Mutations in a minibinder against an antitoxin domain protein

The target is an antitoxin Xre/MbcA/ParS-like toxin-binding domain-containing protein from Burkholderiaceae: MNSSNDLNQAAIDFLNELLGKGWPDDRGIAELVGISPRSAPEQSVSLAREAGLLLGVWSEPQRRFVYPEFQFDRFGTLRPEVAELLSILPDDGDRSGWRRAFWLYSPHALLHGSLPAEVFTKDPAWVLEVAQQEFYGDPLASW

The starting design is a 63-residue minibinder: MTKEEEMLKIYFEGRKAYFEFLELVVLNPDLSPEEKEKAKKLLTKAKQGFEEYYQYEKEKEKQ

Structure prediction before any mutation:
Amino acid sequence: MNSSNDLNQAAIDFLNELLGKGWPDDRGIAELVGISPRSAPEQSVSLAREAGLLLGVWSEPQRRFVYPEFQFDRFGTLRPEVAELLSILPDDGDRSGWRRAFWLYSPHALLHGSLPAEVFTKDPAWVLEVAQQEFYGDPLASW
Amino acid sequence: MTKEEEMLKIYFEGRKAYFEFLELVVLNPDLSPEEKEKAKKLLTKAKQGFEEYYQYEKEKEKQ
């Protein structure tokens, strides 16, 4: 059995790998989707996050929210299934966004070991079905 | 409840424990000895649920 330091290190490595993907912050998202600088672009992004329309995760090193890229297509358009996915994934206690991000970036047996975030860019309906099965198929299920 | 549904429930409970483990370990940099013991129990529960589900799937594939 590995020591507790080894267990912590694997989890820290996972977090650092995700943060190392270079996910854009509020301003980066506003530029990607084309929000006018005159329209308070960073506030518009943060309001969408708070409304459950967009997943942001809190980057402790940067002291800001950053946004996983799976949510946007190659043209910078927010995928319409994101809000539906976020309505299925539990929100309890996950104000940092990391519980949902861990679900999205951890291998899933019902996706043949693939990441939900990766599958979502190709077949969002399959990811939605798996999420519903995991969280709505058992009325006692919660985070 | 079917056997498949039972095994999926075990798998999903393991995933819940795994995400609780990750949240505890990565979002709390200064774990107490008690929190380290909790993290170890959560990871053990996660691994047990994953192993039970994967063994069920392996045996189902033999049929």
């Amino acid at each position: 059995m590995n020591s507790s330091n080894d267990l912590n290190q694997a989890a820290i490595d996972f977090l650092n790998e995700l943060l190392g993907k270079g996910w854009p912050d509020d301003r980066g998202i506003a530029e990607l989707v084309g929000i006018s600088p005159r329209s308070a672009p960073e506030q518009s992004v943060s309001l969408a996050r708070e409304a459950g329309l967009l997943l942001g995760v809190w980057s402790e090193p940067q002291r800001r929210f950053v946004y996983p890229e799976f949510q946007f297509d190659r043209f910078g358009t927010l995928r319409p299934e994101v809000a539906e996915l976020l309505s299925i994934l539990p929100d309890d206690g996950d104000r940092s966004g990391w519980r949902r991000a861990f679900w999205l970036y951890s291998p899933h047996a019902l996706l043949h070991g693939s990441l939900p975030a990766e599958v979502f860019t190709k077949d969002p309906a399959w990811v939605l079905e798996v999420a519903q099965q995991e969280f709505y198929g058992d009325p006692l299920a919660s985070w | 409840m079917t056997k498949e549904e039972e095994m999926l429930k075990i798998y999903f409970e393991g995933r819940k424990a795994y995400f609780e483990f990750l949240e505890l370990v990565v979002l709390n940099p200064d774990l107490s000895p008690e929190e380290k013991e909790k993290a170890k129990k959560l990871l053990t529960k996660a691994k047990q649920g994953f192993e039970e589900y994967y063994q069920y799937e392996k045996e189902k594939e033999k049929q």

The site includes a helical stretch from target L7 to L15, an aromatic patch around W98, F102 and W103, a loop from S106 to L110, and the acidic E134 and D138. The binder meets it mainly through its first helix.

Every structure and effect reported here is computed rather than measured. All mutations are in the binder, and each variant is made from, and compared with, the best design so far.

Q: Would E23->R/Y54->P likely compromise the binder's hold on the target?

A: Yes, probably severely, and no reliable pose emerges. Binder E23 forms a salt bridge with target R99, which arginine could repel. Binder Y54 has no steady contact, but proline could disrupt the second helix.

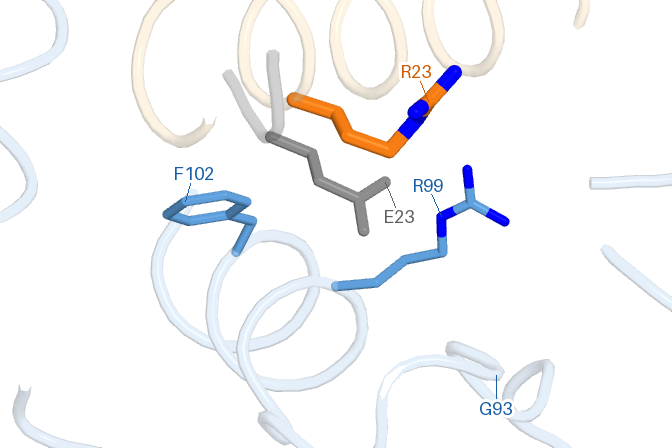
E23->R near target R99 and F102, with the old side chain gray, the new one orange and target residues blue. Each close-up shows one of several predicted models, with close polar atoms joined by dashes; a bond that most other predictions lack is treated as absent in the text.

Q: Does the R15->A/Y53->L variant lose or gain affinity?

A: It loses much of its predicted affinity and cannot be placed with confidence. Binder R15 pairs with target E134 and hydrogen-bonds to the P107 backbone, which alanine's side chain cannot do. Binder Y53's packing against target A109 may also suffer.

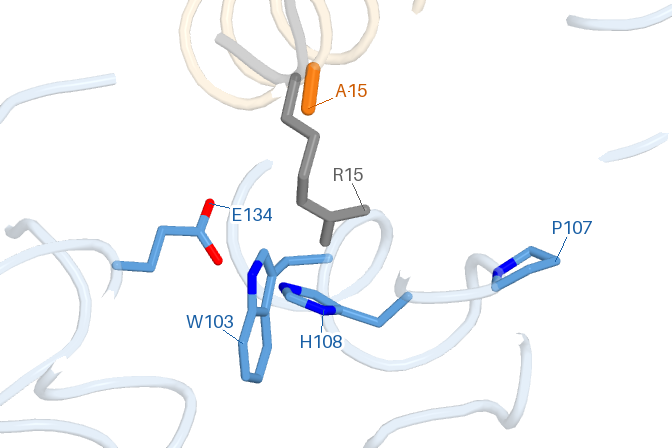
R15->A near target P107, H108 and E134.

Q: Does K9->Y/F12->H strengthen the binder's hold?

A: No, predicted binding gets far weaker, with an uncertain pose. Binder K9 only grazes target D138, whereas F12 rests against target L110, Q133 and E134. A smaller, more polar histidine may suit that patch poorly, though neither mutation is tested alone.

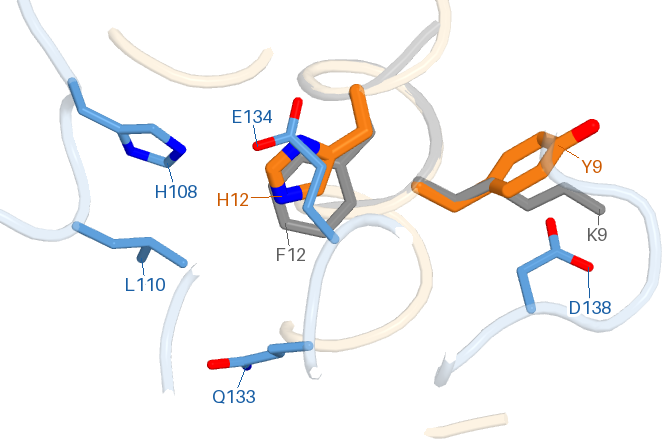
F12->H/K9->Y laid onto the earlier pose, near target L110, Q133, E134 and D138.

Q: F19->I/F21->W would impair recognition of the target. True?

A: True, modelled recognition is greatly impaired, leaving no dependable pose. Binder F19 sits among target F102, W103, S106 and W143, while binder F21 covers target L7 and A11. Either the branched isoleucine or the larger tryptophan could fit badly.

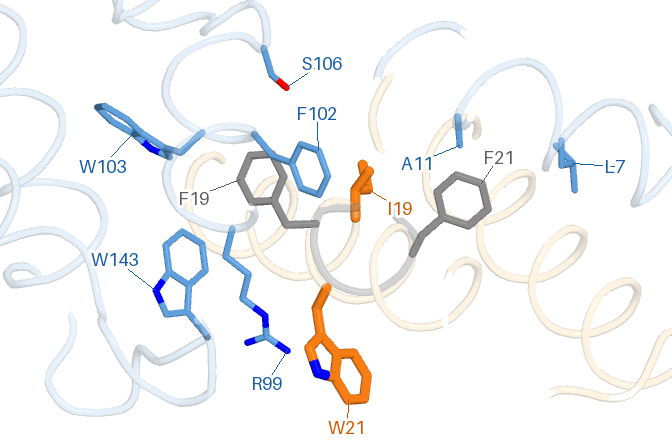
F21->W/F19->I laid onto the earlier pose, near target L7, A11, F102 and W103.

Q: Would V25->L/Y53->F likely loosen the binder's grip?

A: Yes, a large loss is expected, and the pose is unresolved. Binder V25 lies against target N8 and A11, where leucine may be crowded. Binder Y53, beside target A109, loses only its hydroxyl. The contacts do not settle the cause.

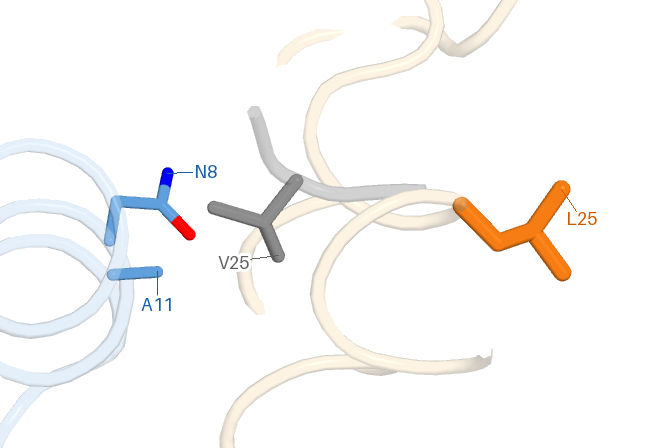
V25->L laid onto the earlier pose, near target N8 and A11.

Q: Could you tell me whether E23->L/K40->E loses or gains affinity?

A: Neither, as predicted, so it is not kept. Binder L23 gives up the salt bridge but packs against target W98, R99 and F102. In the second helix, binder position 40 trades a faint touch on target L7 for a hydrogen bond to S4. These gains may offset the lost charge pair.

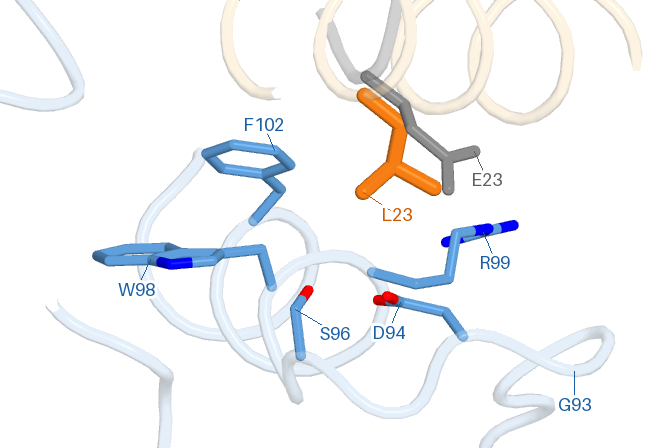
E23->L near target W98, R99 and F102.

Q: Does K9->R/F21->W strengthen how the binder holds on?

A: Yes, predicted binding strengthens, and both mutations are carried forward. Binder W21 keeps the packing against target L7 and A11 and adds a hydrogen bond to N8, which a phenylalanine ring cannot offer. Binder R9 has no steady contact in this model, while R15 gains packing against target E134. Tryptophan plausibly helps, and its acceptance here casts suspicion on isoleucine in F19->I/F21->W.

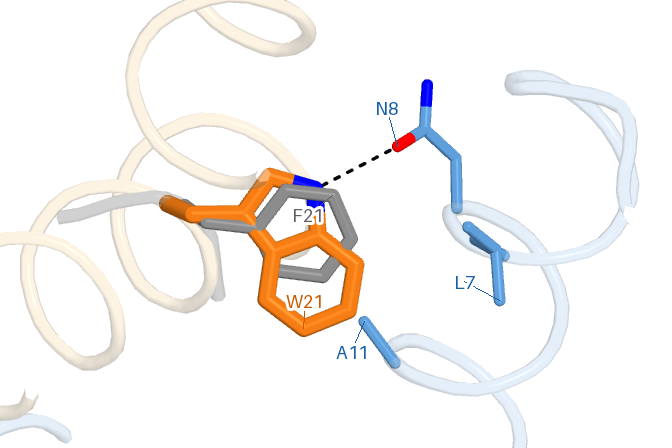
F21->W near target L7, N8 and A11.

Q: R15->K/Y18->R would impair recognition. True?

A: True, predicted recognition falls sharply, with no trustworthy pose. Lysine keeps binder R15's charge but may not span target P107 and E134 as arginine does. Replacing binder Y18, which skims target F14 and S106, also brings a charge near a hydrophobic ring.

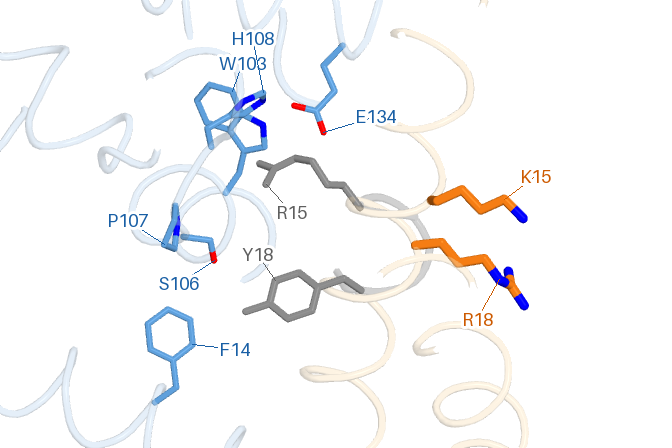
R15->K/Y18->R laid onto the earlier pose, near target F14, P107 and E134.

Q: Would R15->M/W21->Y likely compromise the hold?

A: Yes, probably badly, and placement becomes uncertain. Methionine cannot form binder R15's salt bridge with target E134, and tyrosine offers target L7 and A11 a smaller ring than tryptophan. Both may contribute.

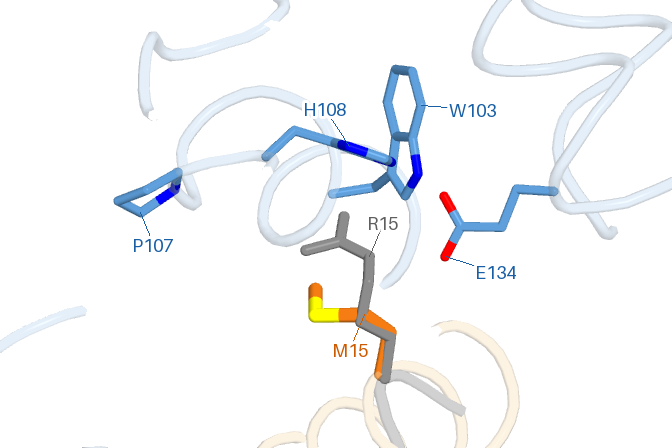
R15->M laid onto the earlier pose, near target P107, H108 and E134.

Q: Does the F19->E/V26->A variant lose or gain affinity?

A: It gains predicted affinity and becomes the best design so far. Binder E19 still lies against target F102 and W103, but leaves S106 and sits near the like-charged E134. Binder A26 retains target A11 and L15 while losing F102. These changes alone do not explain a gain. Perhaps the smaller side chains let the helix settle, since binder R15 now hydrogen-bonds to the target W103 backbone and binder L27 reaches target L15.

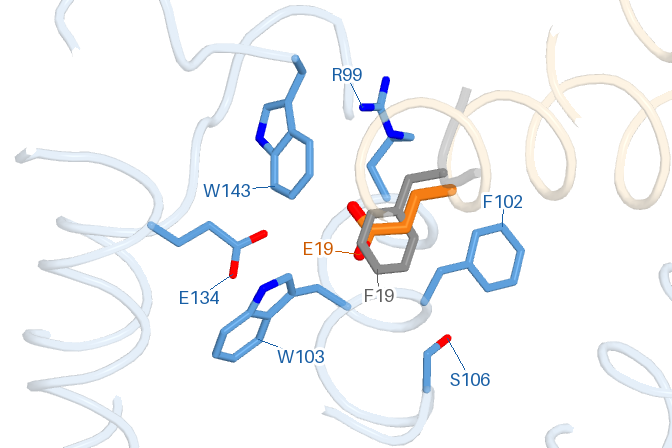
F19->E near target F102, W103 and E134.

Q: Does E19->I/E23->L strengthen binding?

A: No, predicted binding gets far weaker, without a clear pose. Binder E23's salt bridge to target R99 is removed, but leucine is tolerated there in E23->L/K40->E. Isoleucine at binder position 19, facing target F102 and W103, now appears in two large losses and is the likelier cause.

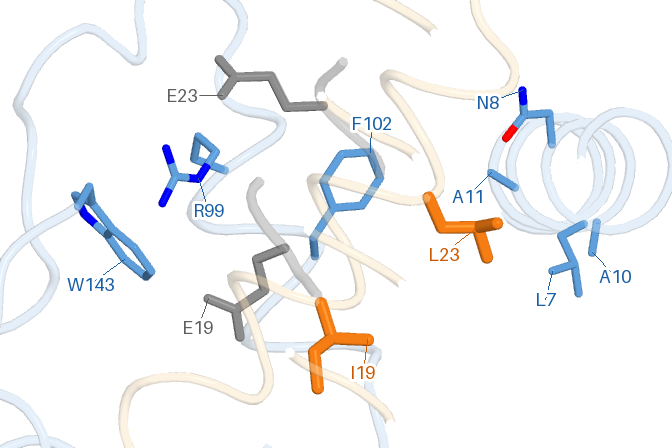
E19->I/E23->L laid onto the earlier pose, near target R99, F102 and W143.

Q: R15->A/L31->P would impair recognition. True?

A: True, the predicted impairment is large, and no pose is dependable. Alanine cannot reproduce binder R15's links to target E134 and the backbone of W103, S106 and P107. Binder L31, in a loop, only brushes target N8, though proline could reshape that loop.

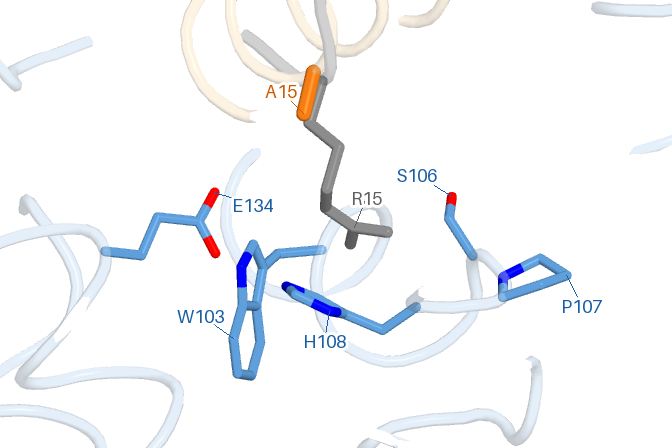
R15->A laid onto the earlier pose, near target W103, S106, P107 and E134.

Q: Would P29->G/K36->Q likely compromise the hold?

A: Unlikely; it probably stays about the same, and the variant is set aside. Binder position 29 in the loop and position 36 in the second helix make no lasting target contact before or after.

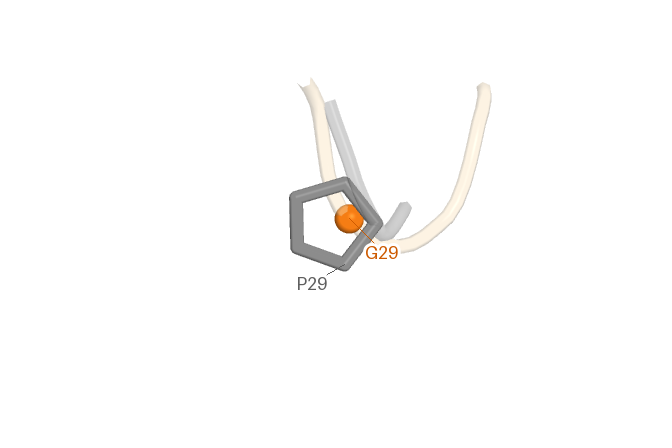
P29->G, with no target residue close enough to draw.

Q: Can you say whether E23->R/A26->L loses or gains affinity?

A: It loses a great deal of predicted affinity. Binder R23 faces target R99 with a like charge in place of a salt bridge, and binder position 26 moves from target A11 and L15 to W98. In this shifted pose, binder E19 pairs with target R99, but binder R15 loses its hydrogen bonds to target W103 and P107. Repulsion, bulk or both may displace the helix.

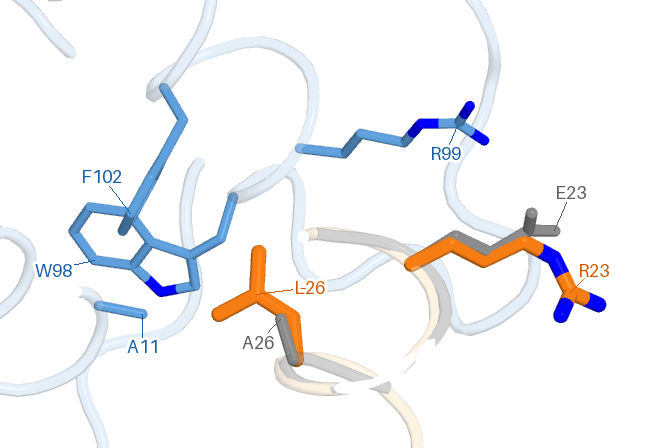
A26->L/E23->R near target A11, W98 and R99, with the old binder laid onto the new pose.

Q: Does E37->A/K38->E strengthen the hold?

A: No, predicted binding stays roughly level, so neither mutation is kept. These second-helix positions have no steady target contact in either form. A salt bridge that binder R9 by now makes with target D138 disappears, apparently at little cost.

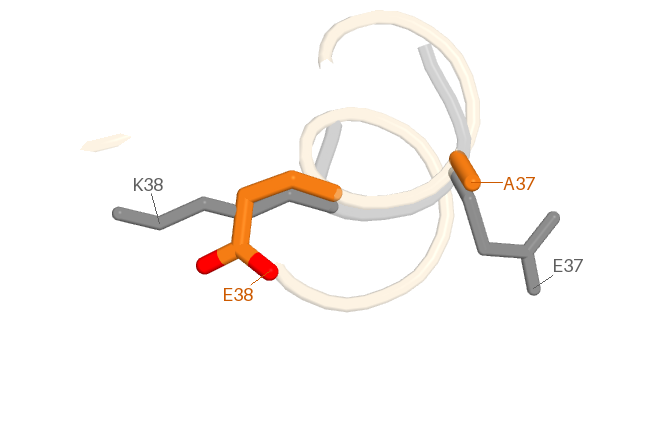
E37->A/K38->E, with no target residue close enough to draw.

Q: E20->Q/K47->Y would impair recognition. True?

A: Not true; modelled recognition stays steady, and the best design so far stands. Binder position 20 drops a marginal contact with target R99 but still grazes W143, and binder position 47 drops one with target L7. Binder R9 again loses its salt bridge without evident harm.

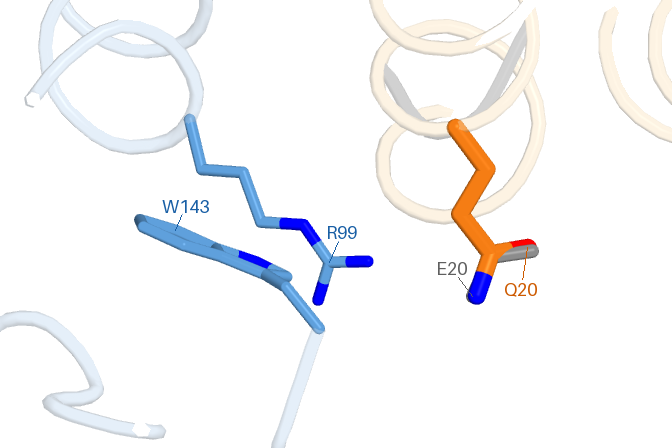
E20->Q near target R99 and W143.

Q: Would F12->M/L43->I likely compromise the hold?

A: Yes, it probably weakens. Binder M12 still meets target L110, Q133 and E134, and binder I43 still meets target L7. The cost may be indirect: despite some new contacts nearby, binder R15 loses its salt bridge to target E134, and binder E19 leaves target F102.

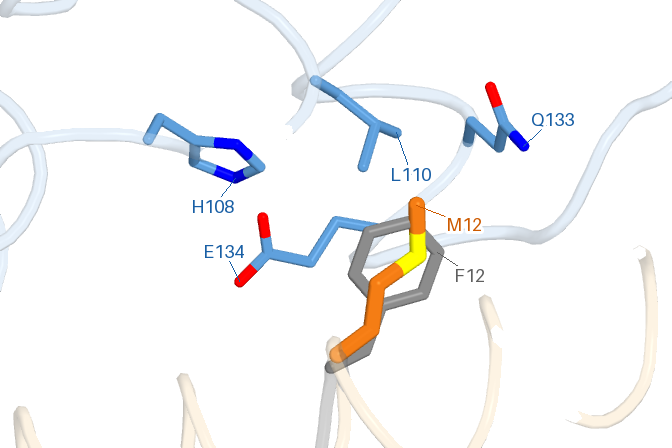
F12->M near target L110, Q133 and E134.

Q: Does the F12->V/A26->I variant lose or gain affinity?

A: Predicted affinity drops steeply, and the pose is unreliable. Valine may be too short to cover target L110, Q133 and E134 as phenylalanine does, while isoleucine may crowd target A11 and L15 where alanine fits.

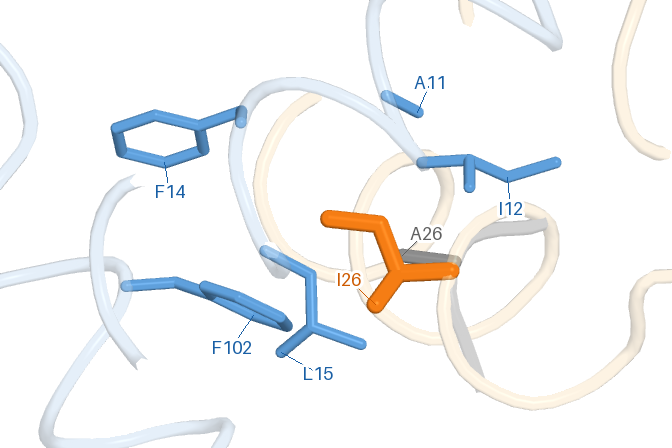
A26->I laid onto the earlier pose, near target A11, L15 and F102.

The best design overall carries K9->R/F19->E/F21->W/V26->A and is predicted to bind far better than the start, with a confidently modelled interface: MTKEEEMLRIYFEGRKAYEEWLELVALNPDLSPEEKEKAKKLLTKAKQGFEEYYQYEKEKEKQ

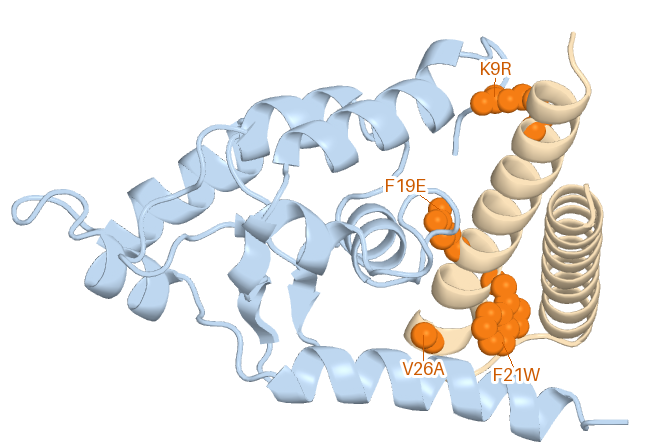
The final complex, with the target pale blue, the binder pale orange and side chains that differ from the start as orange spheres.

For this target, the predictions favor a helix with arginine at binder position 15, linking target E134 to the backbone of W103, S106 and P107. Every variant replacing it fares far worse, even with lysine, although each carries a second mutation. They also favor phenylalanine at binder position 12 against target L110, and tryptophan at position 21 over target L7 and A11. Glutamate at binder position 19 and a small alanine at 26 are favored as a pair. Binder L22, V25 and L27 supply further hydrophobic packing, and position 23 suits glutamate, or possibly leucine, beside target R99.

The predictions argue against variants with isoleucine at binder position 19, arginine at 23, leucine or isoleucine at 26, or a smaller side chain at 12. The mutations tried at binder positions 20, 29, 36, 37, 38 and 47, on the rim or away from the target, make little predicted difference.